# Changes to a minibinder for a sugar-phosphate isomerase

The target is an RpiB/LacA/LacB family sugar-phosphate isomerase from Eubacteriales.

Target sequence: MKKHFENKKFVMASELSGYGLKEILKKYYSGKGYEIIDVGTTDPENPVSYYDAGAKAAEAVRDGAAEFGIVICGTGMGVCMAANRIPGIYCSICESIHTAKLARQINNANVLALGANIVAPELAKAMADTFIETDFLEGFPASEHDGLVEAIERLGEIERTAYTKYYA

Starting binder, the first parent: MEGLSEEERALAKKYARKIMSALDRLVAGEEDDIKIIFEITGYINLFKANDLDEVYNKLYSIKQNAETYEEMHDKMYEVLEEVMKS

In silico complex, binder last:
């Protein structure tokens, strides 16, 4: 189970209302030496919908093109829902630095969802910095690690069972 | 606006026109106002993305503090008309 993001490379996506915040973050992280895979929207005259933005970013993470992703729409809710349809994706919508940290520490989230109408750009930078820099299990004593890992494994079992039960 | 290329100025003017159009629709009152506010926010953020922080700060402050859509419209137009003159 991956605990740490090793590479300065990640995927970003947004629909139109999140495009400005995506471009702000893309510029910020490019200046910090990150390589950013931008799966859209890249042209605001031809925007990507929130469901395609979320799914495309999640697929890039699922397929191993990036270790993690940041997805943005107006509230963050739509892109988060879309990303979580892709197996193995744990997208967390966050509205604070504290929840961005806990999403990593407790849930090993691999996609951060942001609402461009909810968080201002400077808060988004701080939240994303925290998300990227925080490891799974960080700040927990070793005696709690097995339980936290088991919880993530149980979420995977729930996902597989649900697909078999409702779609197979 | 000093130091911007012609392309950068044209882009800023494009974003300004988009916000003006959205503000007109907002005060007309016949569309989903939350959706229009999201659209306005998106274009305001593009000024910050293009290093136009002074314009961004003015527009964002108006968005947060205007008590009516008419006030938001009129105050943002003052800022945006300065962009159009650049």

Every structure and binding outcome described here is a computational prediction rather than a measurement.

## Alanine 49 to tryptophan

Ala49 lies in the binder's second helix. Its contacts are unknown, since the parent cannot be placed reliably on the target. Could you say whether changing it to tryptophan is favourable for binding?

Prediction: No, unfavourable. The mutant's placement is also uncertain. The large ring may lack room, but no contacts confirm this.

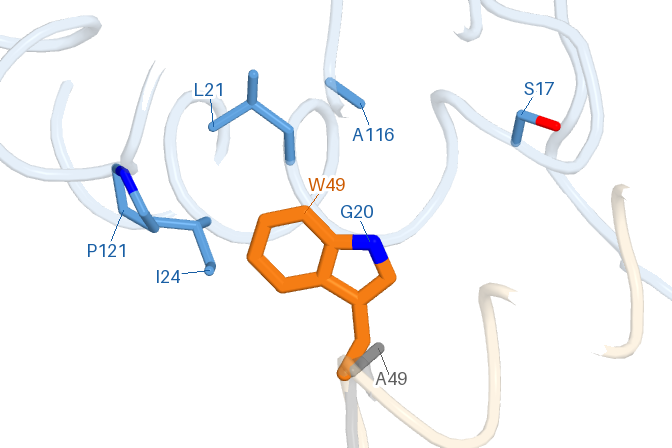
Alanine 49 to tryptophan near target Gly20, Ile24 and Pro121, with the old binder laid onto the new pose (old side chain gray, new orange, target residues blue). The close-ups each come from a single predicted structure, whose polar contacts are dashed; a bond that most other predictions lack is treated as absent in the text.

## Aspartate 51 to glutamate

Binder Asp51 sits in a loop, with no established partners. Is changing it to glutamate favourable or unfavourable?

Prediction: Neither; it looks neutral. The binding position stays unresolved. Glutamate keeps the negative charge, which may be why little changes. Asp51 stays.

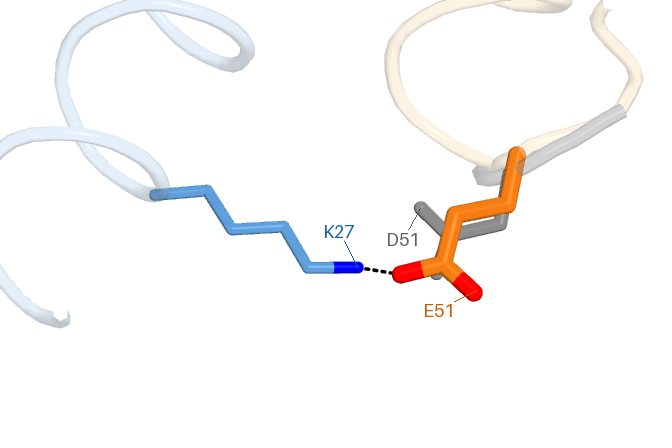
Aspartate 51 to glutamate, with target Lys27.

## Aspartate 51 to tyrosine

What would you expect tyrosine at the same loop position to do to binding strength?

Prediction: Probably weaken it. Again no dependable contacts emerge. Since glutamate is tolerated, the lost charge or the added bulk may be responsible.

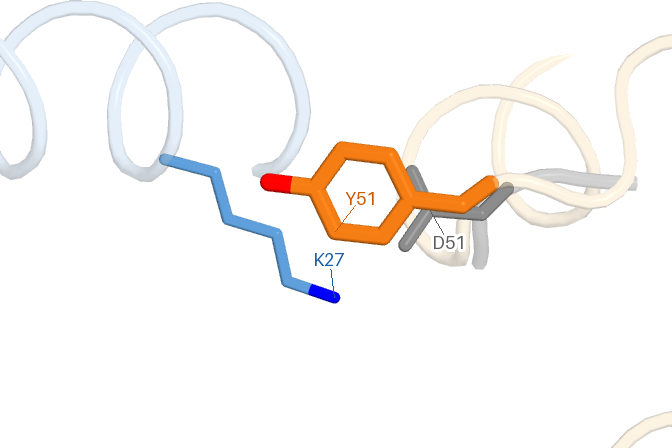
Aspartate 51 to tyrosine, with target Lys27.

## Phenylalanine 38 to tyrosine

Binder Phe38 is in the second helix, its contacts still undefined. Is the binder improved by changing it to tyrosine?

Prediction: It appears not; binding worsens. The added hydroxyl could be crowded or lack a partner, though the complex is too uncertain to tell.

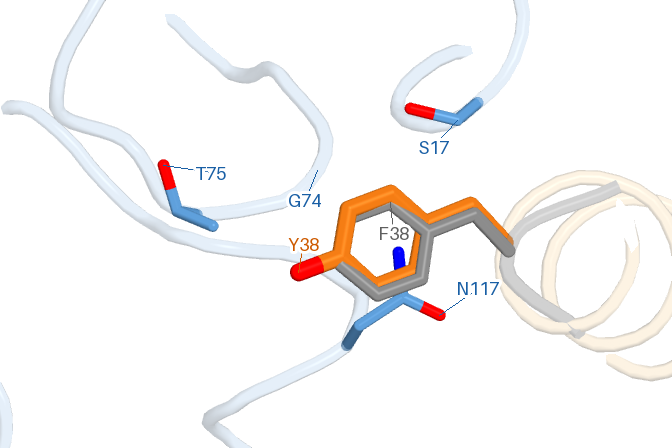
Phenylalanine 38 to tyrosine, with target Ser17, Gly74, Thr75 and Asn117.

## Lysine 18 to aspartate

Binder Lys18, in the first helix, has no known partner in this parent. Does changing it to aspartate weaken the interaction?

Prediction: Yes, it weakens the interaction. A short, negative side chain would be unwelcome near an acidic target residue, but the mutant offers no reliable contacts to test that idea.

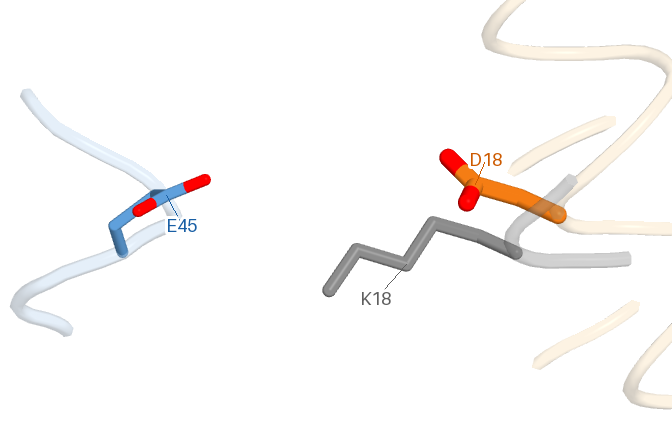
Lysine 18 to aspartate, with target Glu45.

## Glycine 42 to serine

Binder Gly42, in the second helix, has no side chain and no assignable contacts. Would you call changing it to serine favourable?

Prediction: Yes, favourable. The binder now settles into a defined position. Ser42 hydrogen-bonds to the backbone of target Leu16 and Gly20 and rests against Ser17. Its small hydroxyl probably anchors it to exposed backbone groups, and serine may also steady the helix better than glycine. This mutant becomes the parent.

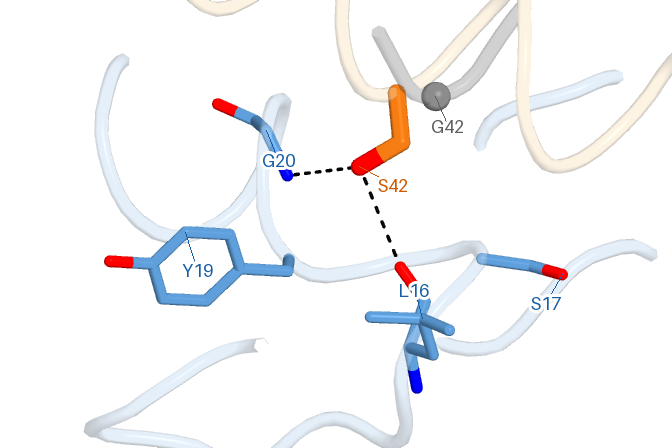
Glycine 42 to serine, with target Leu16, Ser17, Tyr19 and Gly20.

## Alanine 49 to leucine

In the new parent, Ala49 lies against target Glu23 and Ile24, and its backbone hydrogen-bonds to Lys27. Is changing it to leucine favourable or unfavourable?

Prediction: Strongly unfavourable. The binder loses its defined position. Together with the tryptophan result, this suggests that the helices meet too closely here for a larger side chain.

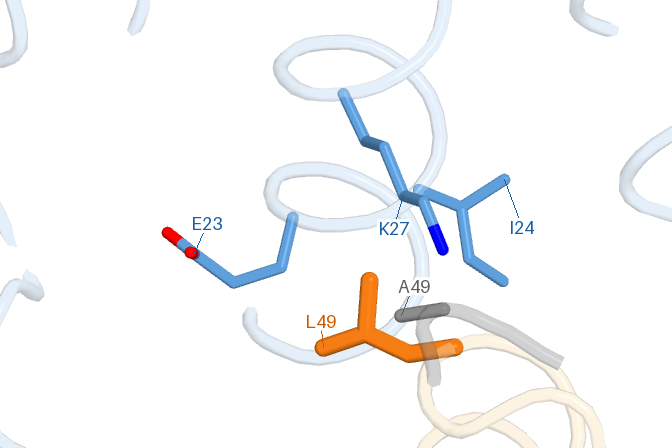
Alanine 49 to leucine, with target Glu23, Ile24 and Lys27.

## Leucine 46 to lysine

Binder Leu46, on the second helix, nestles against target Tyr19, Gly20 and Glu23. What would you expect changing it to lysine to do?

Prediction: Probably weaken binding greatly. No trustworthy placement remains. Although lysine might pair with Glu23, it is probably a poor substitute for a branched, nonpolar group covering Tyr19 and Gly20.

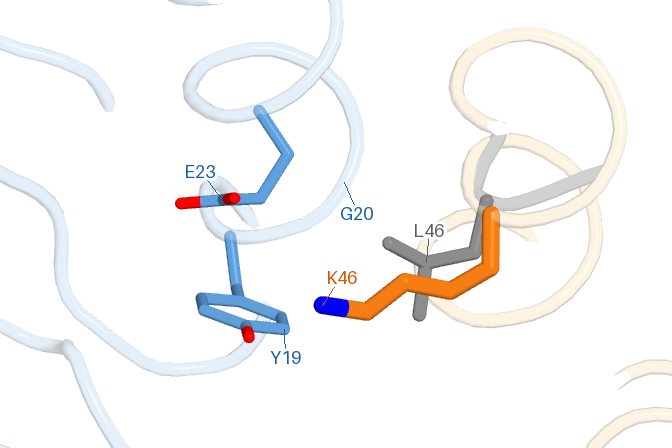
Leucine 46 to lysine near target Tyr19, Gly20 and Glu23, with the mutant laid onto the parent's pose.

## Tyrosine 56 to isoleucine

Tyr56, in the binder's third helix, touches target Pro121. Is the binder improved by changing it to isoleucine?

Prediction: It appears not; binding worsens sharply. The arrangement becomes uncertain. Isoleucine may not reach the proline, or may support the binder's own fold less well; one contact hardly explains so large a loss.

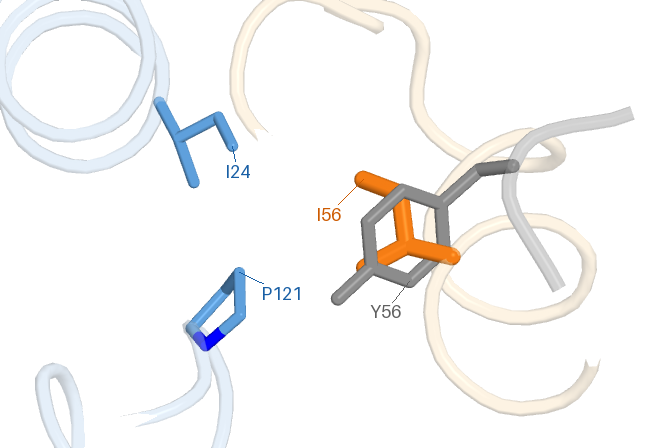
Tyrosine 56 to isoleucine, with target Ile24 and Pro121.

## Lysine 48 to arginine

Binder Lys48, in the second helix, lies across target Ile24 and Pro121 and forms a salt bridge with Glu122, but sits near the like charge of Lys125. Does changing it to arginine weaken the interaction?

Prediction: Yes, it weakens the interaction. The mutant cannot be positioned with confidence. Both residues are positive, so charge alone is no explanation; arginine's broader charged tip may sit less comfortably beside Lys125.

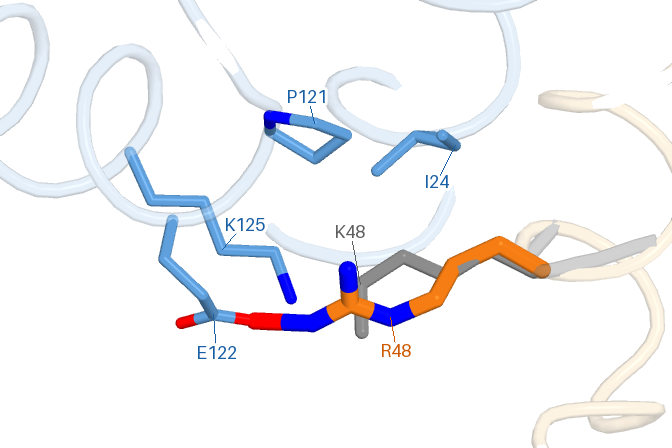
Lysine 48 to arginine, with target Ile24, Pro121, Glu122 and Lys125.

## Lysine 48 to tyrosine

The parent retains Lys48, with its nonpolar contacts, salt bridge and nearby like charge. Could you say whether changing it to tyrosine is favourable?

Prediction: Yes, favourable. Tyr48 lies against target Ile24, Pro121 and Lys125, and hydrogen-bonds to Glu122 and Lys125. The ring probably covers the nonpolar patch while removing the repulsion, which seems to outweigh the lost salt bridge. This mutant, carrying Ser42 and Tyr48, becomes the parent.

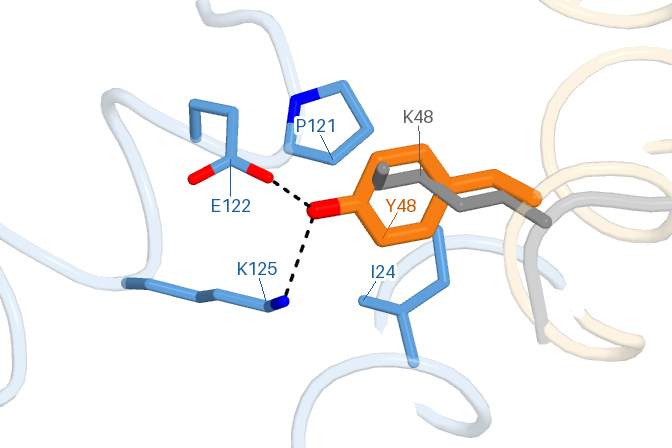
Lysine 48 to tyrosine, with target Ile24, Pro121, Glu122 and Lys125.

## Alanine 49 to glutamate

Binder Ala49 now touches target Ile24 and keeps its backbone hydrogen bond to Lys27. Is changing it to glutamate favourable or unfavourable?

Prediction: Strongly unfavourable. The complex is no longer well defined. Aromatic, aliphatic and acidic replacements all do worse than alanine, which points to limited space. Repulsion from target Glu23 may add to the cost.

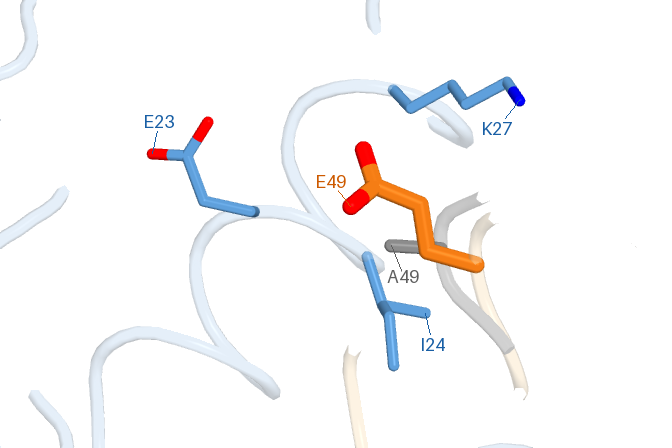
Alanine 49 to glutamate, with target Glu23, Ile24 and Lys27.

## Tyrosine 77 to phenylalanine

Tyr77, in the binder's fourth helix, makes no consistent contact with the target. What would you expect changing it to phenylalanine to do to binding?

Prediction: Probably nothing. Phe77 also has no lasting target partner, so the hydroxyl seems irrelevant to the interface. The parent keeps Tyr77.

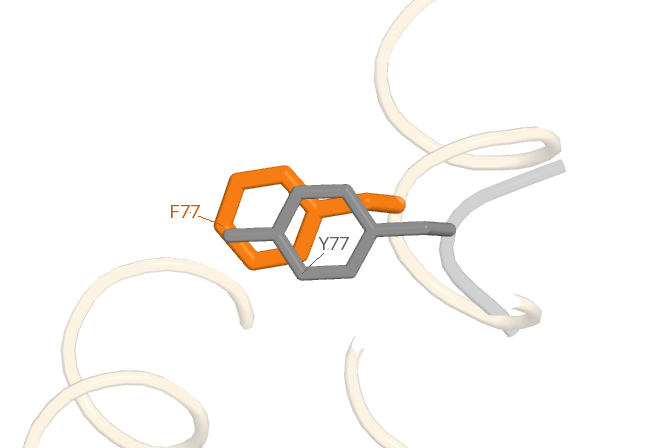
Tyrosine 77 to phenylalanine, with no target residue close enough to be drawn.

## Tyrosine 48 to alanine

Binder Tyr48 rests on target Ile24, Pro121 and Lys125, with hydrogen bonds to Glu122 and Lys125. Is the binder improved by changing it to alanine?

Prediction: It appears not; binding worsens greatly. The binder has no reliable placement. Alanine is uncharged too, so avoiding repulsion is apparently not enough: the site probably needs a side chain that reaches across the patch and meets its polar rim.

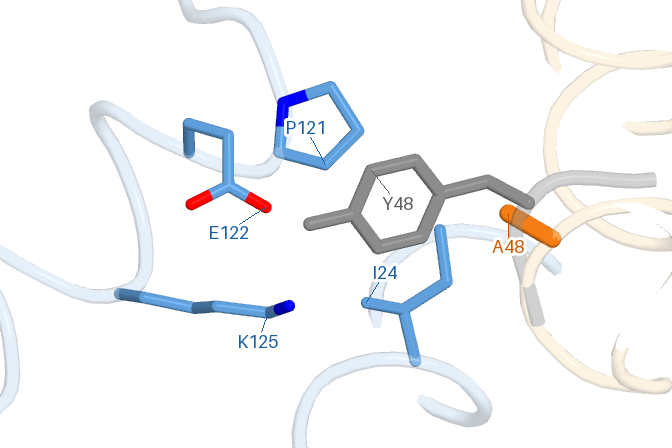
Tyrosine 48 to alanine, with target Ile24, Pro121, Glu122 and Lys125.

## Lysine 18 to tyrosine

In this parent, binder Lys18 forms a salt bridge with Glu45 in a target loop. Does changing it to tyrosine weaken the interaction?

Prediction: No, the interaction tightens considerably. Tyr18 lies against target Pro44 and Glu45 and hydrogen-bonds to Glu45. The ring probably adds a broad contact surface while keeping a polar link, something aspartate is poorly suited to do.

Elsewhere, binder Glu39 now touches target Leu16, and Ser42 gains hydrogen bonds to the backbone of Ser17 and Tyr19, while binder Tyr56 leaves target Pro121. A small shift of the whole binder may therefore contribute. The change is kept.

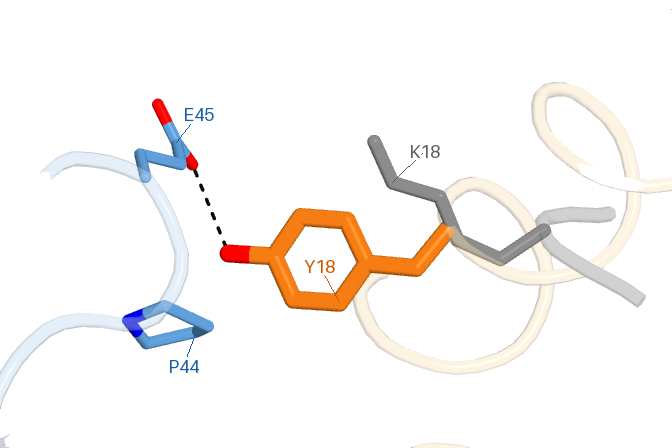
Lysine 18 to tyrosine, with target Pro44 and Glu45.

## The resulting design

The best design combines glycine 42 to serine, lysine 48 to tyrosine and lysine 18 to tyrosine. It is predicted to bind far better than the starting binder, with a confidently modelled interface.

Final sequence: MEGLSEEERALAKKYARYIMSALDRLVAGEEDDIKIIFEITSYINLFYANDLDEVYNKLYSIKQNAETYEEMHDKMYEVLEEVMKS

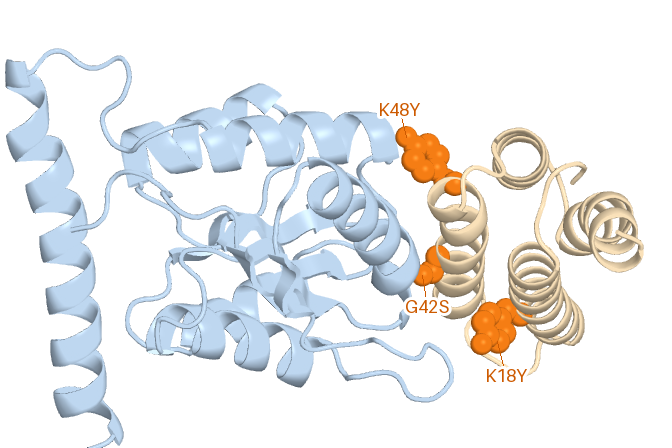
The whole final complex, with the target pale blue, the binder pale orange and the side chains that differ from the start as orange spheres.

## What does this target want from a binder?

The predictions favour a helix laid closely along the target's surface from Leu16 to Lys27. At its centre, binder position 42 suits a small polar serine that bonds to the target backbone. Position 46 favours nonpolar leucine over lysine, and position 49 a side chain as small as alanine.

On either side, the predictions favour tyrosines that combine ring contact with hydrogen bonding: binder Tyr18 at target Pro44 and Glu45, and binder Tyr48 at target Ile24, Pro121, Glu122 and Lys125. Both outperform a lysine that makes a salt bridge.

In the final model, binder Phe38 lies against target Ser17, Gly74, Thr75 and Asn117, and binder Asp51 pairs with target Lys27. These contacts fit the earlier preference for a plain ring at 38 and an acid at 51. Binder Glu39 and Tyr43 touch target Leu16, Thr41 hydrogen-bonds to target Asn117, and Asn45 meets target Gly20 and Ile24, though none of these binder positions is tested.

The predictions argue against enlarging position 49, putting lysine at 46, arginine or alanine at 48, aspartate at 18, or tyrosine at 38 or 51. They also favour tyrosine over isoleucine at 56, although it no longer touches Pro121 in the final model.